Interviewer: The target is ubiquitin-like protein 4A from the barnacle Pollicipes pollicipes, possibly just one domain of it. Here are the two chains.
Target: MEITVKILQGEECQVEVSQDTTISMLKTLVESKLRVPKQTQKLVYRGKTLQDDETVTSSRLTPGAKVFLVTMKTTASAPPTDPWAPLQSLAERHLGKEDAPRLLAEFKKKFELRLSAMSMDDIQRFCASDMKEF
Starting binder, 77 residues: SSLGFSREEIARIILMVKYGPFEFFRLLRRLVEEKYRKSGRLEEAIRRLEKDVEKVEREMKRLARRAVRAYRRRNSQ

The predicted pose of the binder on its target:
């Protein structure tokens, strides 16, 4: 199905989606077509902000729907919420810019494998048990 | 869902804070030791690394506390 994503007072594009397409994936498609960074995108449909974990079906998008894109001005890419940025800076300071990316890439790969093995119950147990231990 | 933070973002942050420092810092320290083994400045390089590691750990713990609070705030509704 096809929807229209329109920048207020600006460009629009047509995006082909399926019922299982997430809003996160939709933002990736919009980034490629309108060259708006995914992290700055806020998609608004019928007065409601669409969340990244919703799907086309759960957000009730219909064929031909008009979704408005609002770009959020970031005063610095949101570095406090990116756990990789401090590790990258640390590795660069101590290994140099040539070796640090390889270390970070290998660790990211191992980390993502562990993440993919976690259930939502595992996450909830960590949140419940670890608040005071940090 | 109504959680606000995605499941992956929350898990990524918690895992990073809980397991990341141990594994990442151990590997980083070994590589720094190899880099500076013959330089005569190995001890200084390790001291600088250890000070930076401590700062990064504090920063990551603050990030984790923010993420857990946001998760619980949304989960309570």
């Amino acid at each position: 199905m096809e929807i229209t994503v329109k920048i207020l007072q600006g460009e629009e594009c047509q995006v082909e989606v399926s019922q299982d397409t997430t809003i996160s994936m939709l933002k990736t498609l919009v980034e490629s077509k309108l060259r708006v960074p995914k992290q700055t995108q806020k998609l608004v449909y019928r007065g409601k902000t669409l969340q990244d974990d919703e799907t086309v079906t759960s957000s009730r998008l219909t064929p031909g729907a008009k979704v408005f894109l609002v770009t959020m001005k970031t005063t610095a890419s949101a570095p406090p919420t990116d756990p990789w940025a401090p590790l990258q800076s640390l590795a660069e300071r101590h290994l140099g810019k040539e070796d640090a990316p390889r270390l970070l890439a290998e660790f990211k790969k191992k980390f993502e494998l562990r993440l993919s093995a976690m259930s939502m119950d595992d996450i909830q147990r960590f949140c419940a048990s670890d608040m005071k231990e940090f | 869902s109504s959680l606000g933070f995605s499941r992956e973002e929350i898990a990524r942050i918690i895992l990073m804070v809980k397991y990341g420092p141990f594994e990442f810092f151990r590997l980083l320290r070994r590589l720094v030791e190899e880099k500076y083994r013959k330089s005569g400045r190995l001890e200084e390089a390790i001291r600088r690394l250890e000070k930076d590691v401590e700062k990064v750990e504090r920063e990551m713990k603050r990030l984790a506390r923010r993420a857990v609070r946001a998760y619980r705030r949304r989960n309570s509704q």
Where does the binder sit?

Designer: On a largely greasy surface formed by the target's helices. Leu87, Leu90, Leu103, Leu104, Phe107 and Phe111 lie towards one end, and Met120, Ile123, Phe126, Cys127 and Met131 towards the other. A proline-rich loop, Pro79 to Pro83, runs alongside, and charged residues such as Arg93, Arg114 and Asp130 dot the site. The binder's first helix makes most of the contacts and its second adds the rest. Structures and binding changes here are all computational predictions; no measurement has confirmed them.

Interviewer: The first mutant combines I13E and L49W. What do those positions do?

Designer: In the starting binder, Ile13 on the first helix rests against the target's Pro83, and Leu49 on the second covers His94. Together the substitutions are expected to hurt. Trp49 still covers His94, but Glu13 has no lasting target contact. A likely reason is that a charged side chain suits a proline surface poorly, though the pair is not separated.

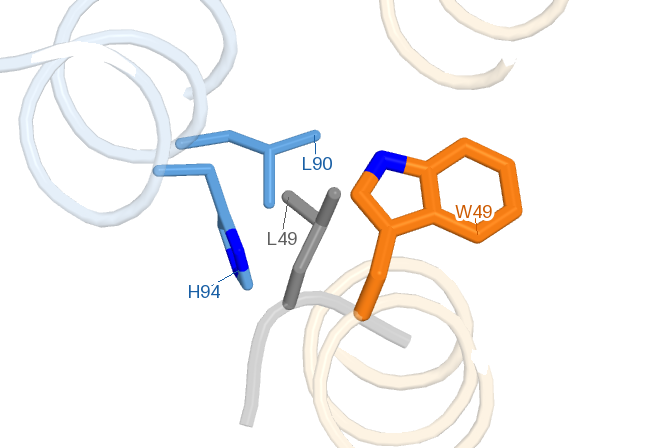
L49W with target residues Leu90 and His94: old side chain gray, new one orange, target blue. In every panel, a dashed line is a polar contact in that particular model; the description keeps to bonds found in a majority of the models.

Interviewer: Next, R7L, L27H, L63K and R66K, on the same starting binder?

Designer: Arg7 lies on the target's Met120, Leu27 on Leu103 and Leu63 on Pro83, while Arg66 touches nothing steadily. The predicted effect is neutral, so the working design stays as it was. Leu7 reaches Met120, Ile123, Gln124 and Cys127, and His27 keeps Leu103, but Lys63 loses Pro83. Perhaps the greasy gain at 7 offsets the loss at 63.

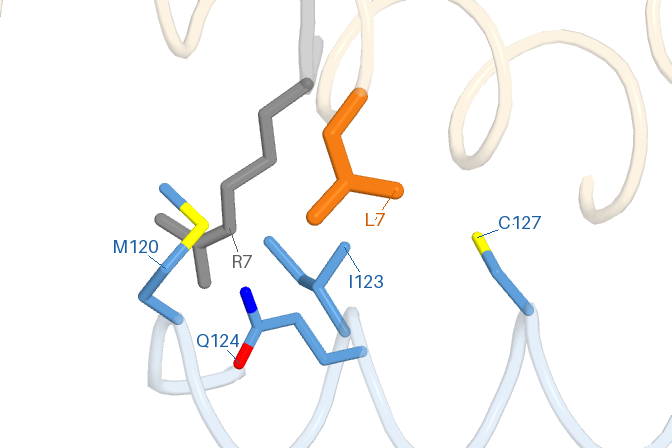
R7L beside target residues Met120, Ile123, Gln124 and Cys127, with the old binder laid onto the new pose.

Interviewer: And I13H, Y36Q, V56F and Y71I?

Designer: Ile13 covers the target's Pro83, Tyr36 only grazes His94, Val56 sits on Pro86 and Leu90, and Tyr71 on Gln124 and Cys127. Predicted binding is weaker for this mutant. Its modelled pose is too uncertain to read new contacts from, so the cause stays open.

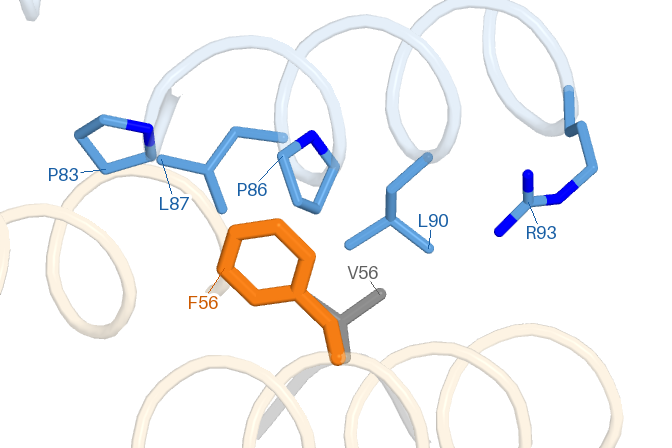
V56F near target residues Pro83, Pro86, Leu87, Leu90 and Arg93, with the variant laid onto the earlier pose.

Interviewer: What about A11Y with L63I?

Designer: Ala11, on the first helix, touches only the target's Ile123, and Leu63 touches Pro83. The pair is predicted to be harmless, no more. Tyr11 spreads over Met120, Ile123, Gln124, Cys127 and Met131, and Ile63 meets Thr81, Pro83 and Pro86. Neighbouring binder residues drop some contacts, which may be why the wider coverage brings no net change.

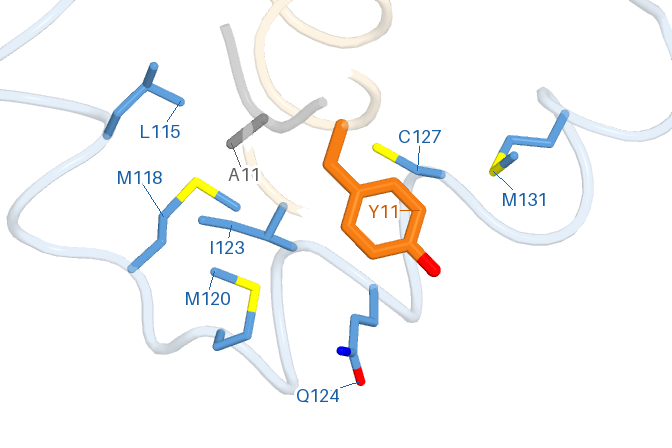
A11Y among target residues Leu115, Met118, Met120, Ile123, Gln124, Cys127 and Met131.

Interviewer: Then F5Y, A11N, K18T and V56A?

Designer: Phe5 has no steady target contact and Ala11 has Ile123. Lys18 forms a salt bridge with the target's Asp130 and lies on Phe126, while Val56 covers Pro86 and Leu90. Predicted binding holds level with the working design. Tyr5 hydrogen-bonds to the backbone of Thr81, Asn11 touches Ile123 and Cys127, Thr18 hydrogen-bonds to Asp130, and Ala56 only brushes its old partners. New polar contacts may make up for the lost charge pair and bulk.

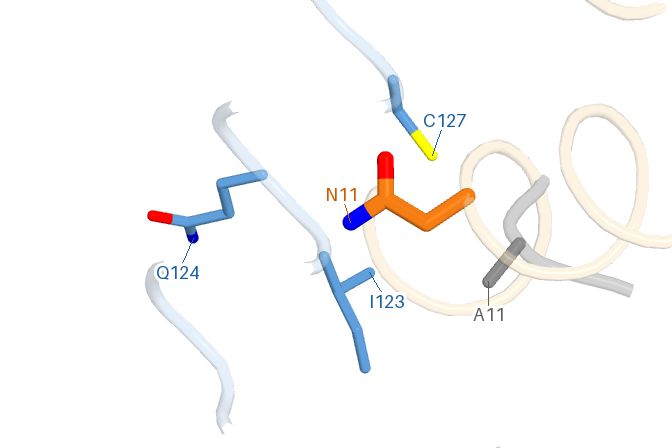
A11N with target residues Ile123, Gln124 and Cys127, the old binder laid onto the new pose.

Interviewer: M16L and K18Q come next. What is at stake?

Designer: Met16 is buried against the target's Pro83, Trp84, Leu87, Phe107 and Phe111, and Lys18 pairs with Asp130. This mutant, too, is predicted to make no real difference. Leu16 keeps everything but Leu87, which fits one greasy side chain replacing another. Gln18 gives up the salt bridge and leans on Phe134.

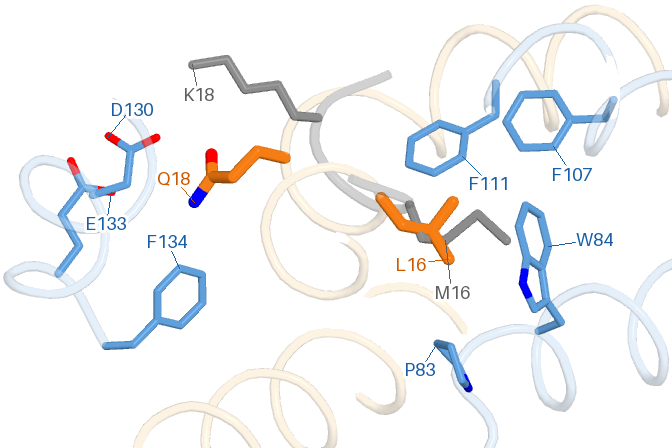
M16L and K18Q with target residues Pro83, Trp84, Phe107, Phe111, Asp130, Glu133 and Phe134.

Interviewer: Now A11Y and M16L together, plus P21A and V53I?

Designer: Ala11 and Met16 have the contacts already described; Pro21 has no steady target contact and Val53 barely reaches Leu90. Here there is a predicted gain, so all four substitutions enter the working design. Tyr11 again covers Met120, Ile123, Gln124, Cys127 and Met131, while Leu16 keeps Pro83, Trp84 and Phe111. Ala21 and Ile53 change little at the interface. The broad aromatic contact may contribute, but nothing isolates it.

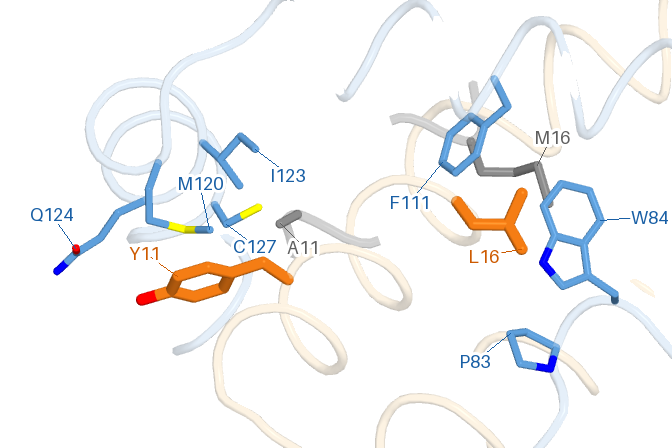
A11Y and M16L with target residues Pro83, Trp84, Phe111, Met120, Ile123, Gln124 and Cys127.

Interviewer: From there, D52L and I53G?

Designer: Asp52, on the second helix, forms a salt bridge with the target's Arg93 and a hydrogen bond with His94. Ile53 grazes Leu90. The predicted effect is strongly negative. No trustworthy pose emerges, but leucine cannot replace aspartate's charge, a likely part of the loss. Glycine's share is unknown.

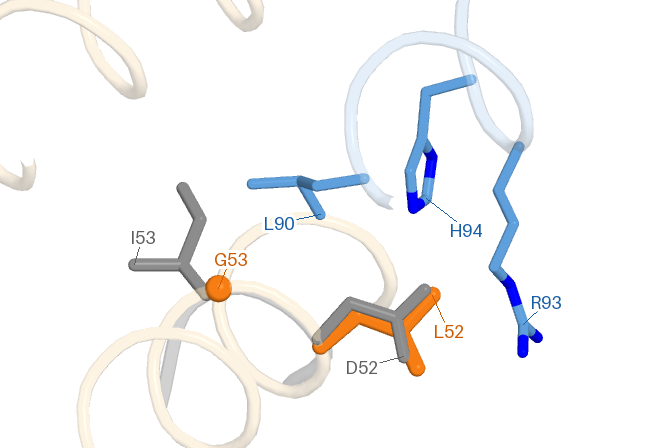
D52L and I53G near target residues Leu90, Arg93 and His94, with the variant laid onto the earlier pose.

Interviewer: I10V, E59M, R72Y and R73S?

Designer: Ile10 sits on the target's Met131 and Glu59 on Pro86. Arg72 hydrogen-bonds to the backbone of Met131 and Phe134, and Arg73 is idle. The mutant is expected neither to help nor to hurt. Val10 keeps Met131, Met59 loses Pro86, and Tyr72 keeps one backbone hydrogen bond and touches Met131. Retained contacts at 10 and 72 may explain the tolerance.

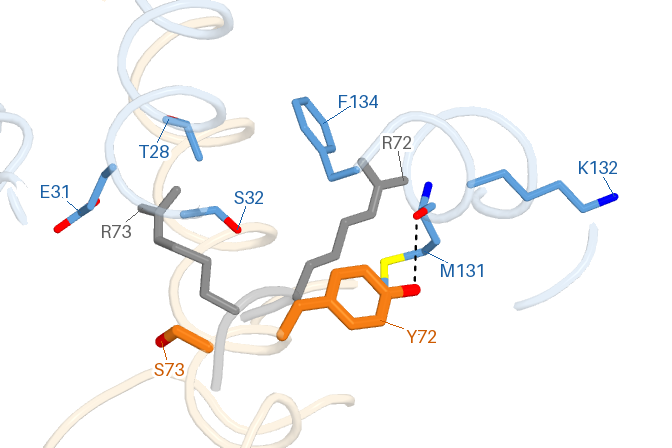
R72Y and R73S with target residues Thr28, Glu31, Ser32, Met131, Lys132 and Phe134.

Interviewer: L16S, L49F, E59Y and K61E?

Designer: Leu16 covers the target's Pro83, Trp84 and Phe111, Leu49 covers His94, Glu59 meets Pro86, and Lys61 grazes Phe134. Predicted binding is far weaker. Yet Phe49 adds Leu90 and Tyr59 adds Pro80, so contacts there don't explain it. Ser16 loses Phe111, and a small polar side chain in a greasy pocket is a plausible culprit, though not a proven one.

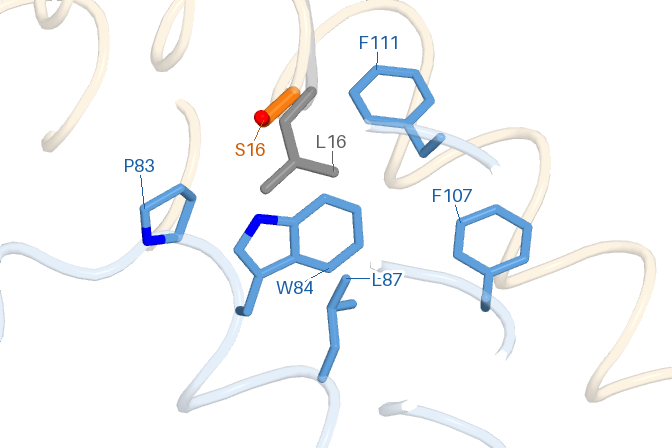
L16S with target residues Pro83, Trp84, Leu87, Phe107 and Phe111.

Interviewer: R48N and R73H look more peripheral. What do they touch?

Designer: Arg48 skims the target's His94, and Arg73 has no steady contact. The predicted change is negligible. Asn48 still skims His94 and His73 still touches nothing, which suits positions at the rim.

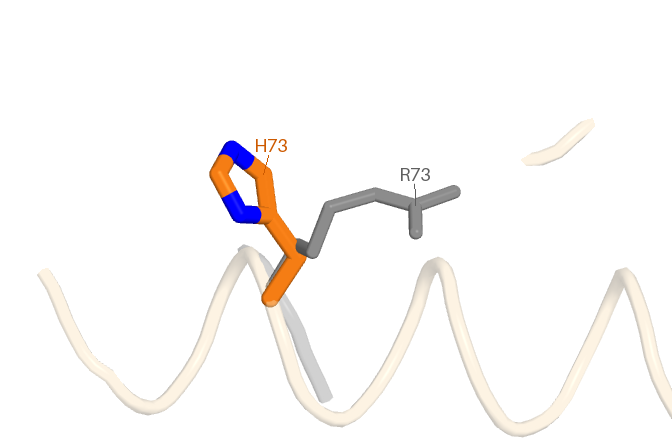
R73H, with the old binder laid onto the new pose and no target residue close enough to draw.

Interviewer: L31I and V56A?

Designer: Leu31, on the first helix, contacts the target's Leu95 and Leu103; Val56 contacts Pro86 and Leu90. The pair is predicted to be helpful, and both substitutions join the working design. Ile31 keeps only Leu103, while Ala56 keeps both partners and the binder's Ile53 now settles on Leu90. The smaller Ala56 may allow a closer fit, but the two changes are not separated.

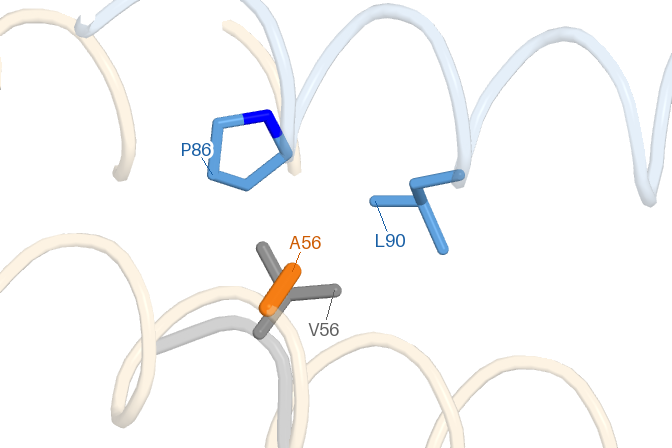
V56A with target residues Pro86 and Leu90, the old binder laid onto the new pose.

Interviewer: F5Y, L16V, K18N and F24H, then?

Designer: Phe24 is the big one, buried among the target's Leu87, Ala91, Leu103, Leu104 and Phe107. Leu16 is in its pocket, Phe5 grazes Thr81, and Lys18 now pairs with Glu133. A large predicted loss follows. Tyr5 gains a hydrogen bond to Thr81, Val16 keeps its contacts and Asn18 bonds to Asp130, but His24 keeps only Leu87 and Phe107. Histidine's polarity probably suits that greasy pocket badly, though the four came together.

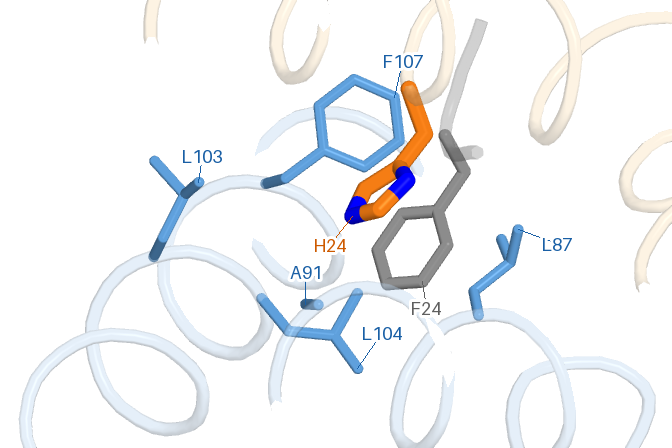
F24H with target residues Leu87, Ala91, Leu103, Leu104 and Phe107.

Interviewer: What of Y11L, K18D, I31L and K61R?

Designer: Tyr11 lies over the target's Met120, Ile123, Gln124 and Cys127, Lys18 pairs with Glu133, Ile31 meets Leu103, and Lys61 grazes Phe134. The mutant is predicted to be harmless. Leu11 keeps just Ile123 and Cys127, Asp18 sits near the like-charged Asp130, Leu31 regains Leu95, and Arg61 still grazes. The contacts don't explain why this costs nothing overall.

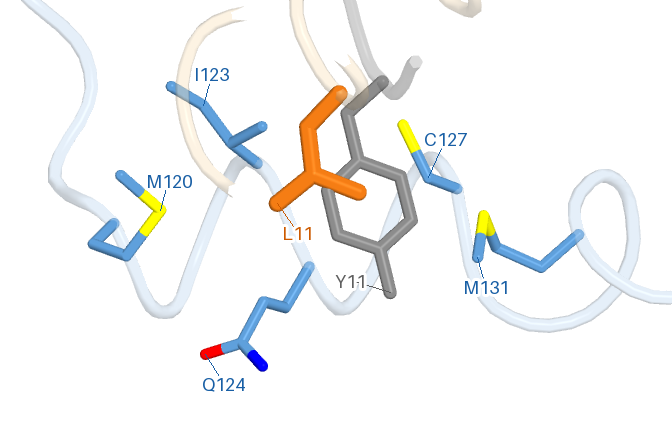
Y11L with target residues Met120, Ile123, Gln124, Cys127 and Met131.

Interviewer: K18Q, E57H, K61R and L63I?

Designer: Lys18 and Lys61 are as before, Glu57 has no steady target contact, and Leu63 touches the target's Thr81 and Pro83. Predicted binding is stronger, and the working design takes on all four. Gln18 hydrogen-bonds to both Asp130 and Glu133, and Ile63 spreads over Pro80, Thr81, Asp82, Pro83 and Pro86. His57 and Arg61 bring no clear new contact. Wider greasy cover of the proline loop is one likely contributor.

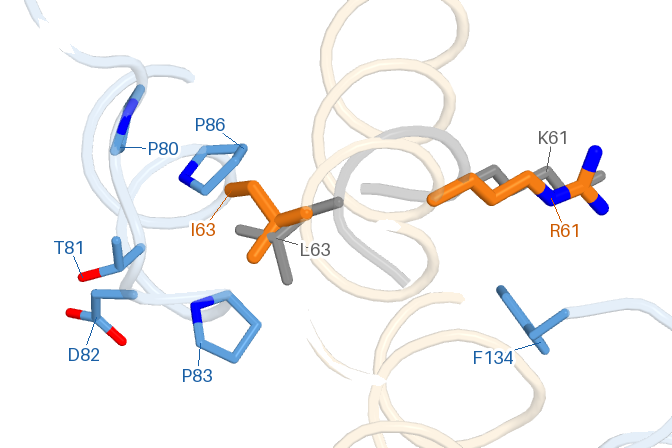
L63I and K61R with target residues Pro80, Thr81, Asp82, Pro83, Pro86 and Phe134.

Interviewer: Next, I10V, I13T, L27E and I31L?

Designer: Ile10 sits on the target's Met131, Ile13 on Pro83, and Leu27 and Ile31 on Leu103. No meaningful change is predicted. Val10 and Glu27 only graze their partners, Thr13 keeps Pro83, and Leu31 adds Leu95. That last greasy contact may balance the weaker ones.

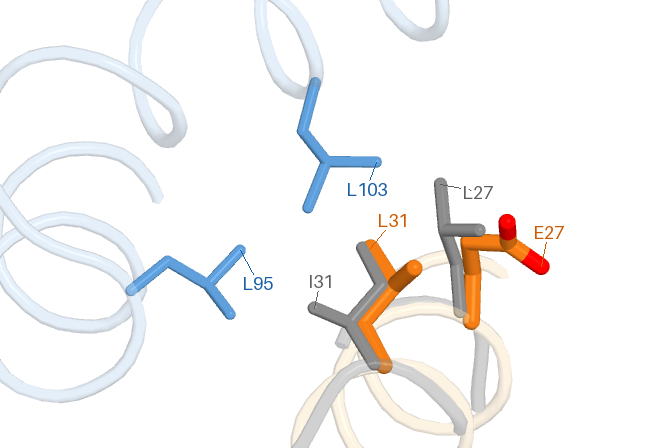
I31L and L27E with target residues Leu95 and Leu103, the old binder laid onto the new pose.

Interviewer: R12D, V17F, E59D and A64S?

Designer: Arg12 lies along the target's Leu115, Val17 grazes Phe134, Glu59 meets Pro86, and Ala64 sits on Phe134. This mutant is expected to hurt badly. Asp12 barely reaches Leu115, Phe17 and Ser64 hold nothing steadily, and only Asp59 keeps its partner. Lost greasy contact around Phe134 may matter, but blame cannot be divided.

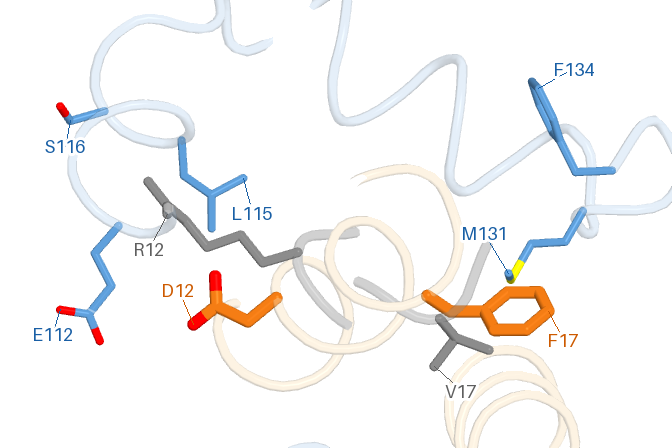
R12D and V17F with target residues Glu112, Leu115, Ser116, Met131 and Phe134.

Interviewer: F5I, R7K, I10M and R12M?

Designer: Phe5 grazes the target's Thr81, Arg7 grazes Met120 and Gln124, Ile10 covers Met131, and Arg12 covers Leu115. The predicted effect is flat. Ile5 and Lys7 lose their light touches, Met10 holds Met131, and Met12 adds Phe111. Greasy methionine plausibly suits those last two spots.

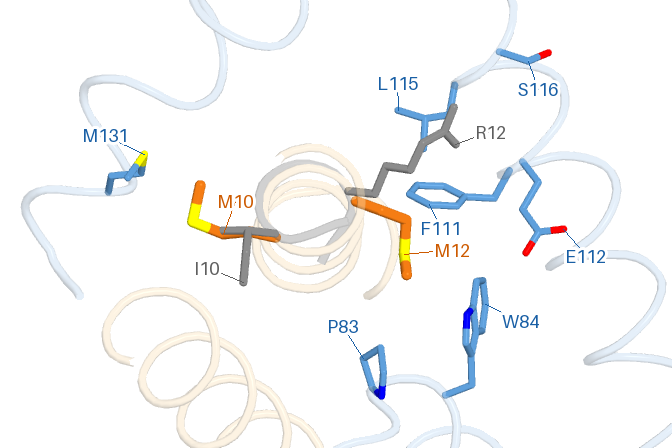
R12M and I10M with target residues Pro83, Trp84, Phe111, Glu112, Leu115, Ser116 and Met131.

Interviewer: And L15Q with F25D?

Designer: Leu15 nestles among the target's Leu115, Ile123, Phe126 and Cys127, and Phe25 covers Leu87 and Leu90. The result is a predicted loss. Gln15 gains a hydrogen bond to Asp130 but drops Ile123 and Cys127, while Asp25 barely touches the two leucines. A charge facing leucines is a likely problem, though either substitution could be responsible.

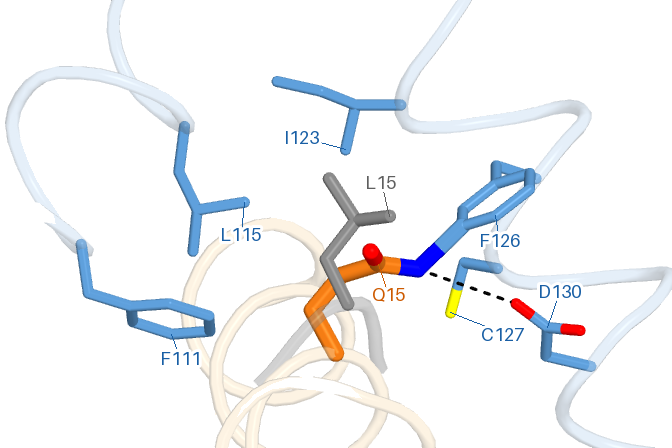
L15Q with target residues Phe111, Leu115, Ile123, Phe126, Cys127 and Asp130.

Interviewer: So which design stands at the end?

Designer: The one carrying A11Y, M16L, K18Q, P21A, L31I, V53I, V56A, E57H, K61R and L63I. It is predicted to bind far more strongly than the starting binder, and its modelled interface is confident.
Final binder: SSLGFSREEIYRIILLVQYGAFEFFRLLRRIVEEKYRKSGRLEEAIRRLEKDIEKAHREMRRIARRAVRAYRRRNSQ

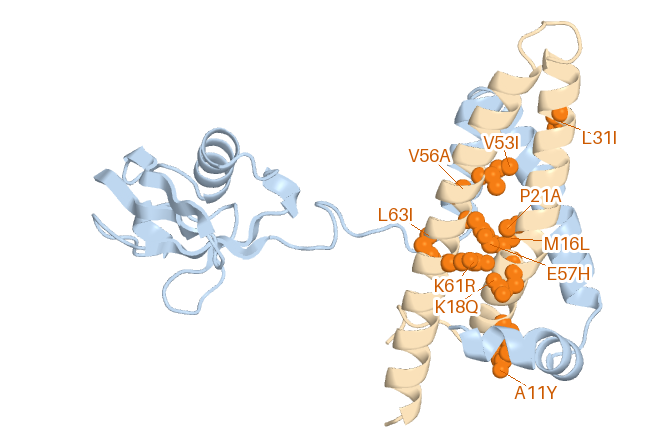
The whole final complex, target pale blue and binder pale orange, with side chains that differ from the start as orange spheres.

Interviewer: What does this target want from a binder?

Designer: The predictions favor a greasy first helix. Leu16 and Phe24 fill the pocket around the target's Trp84, Leu87, Phe107 and Phe111, and the mutants with serine at 16 or histidine at 24 fare far worse, though always with other changes. Leu15 and Phe25 also seem best left greasy. Position 11 accepts several side chains; tyrosine covers most and features in one improvement, but is neutral in another mutant. At 13, isoleucine is the safe choice: the mutants with glutamate or histidine lose, while one with threonine holds level.

On the second helix, the predictions favor keeping Asp52 opposite Arg93 and His94, a small alanine at 56, and isoleucine at 63 against the proline loop, although lysine at 63 is tolerated in one mutant. Position 18, near Asp130 and Glu133, tolerates various polar side chains, with glutamine in the final design. Rim positions such as 48 and 73 matter little. Above all, avoid putting polar or charged groups into the greasy pockets, and treat each lesson as provisional, because every mutant combines several substitutions.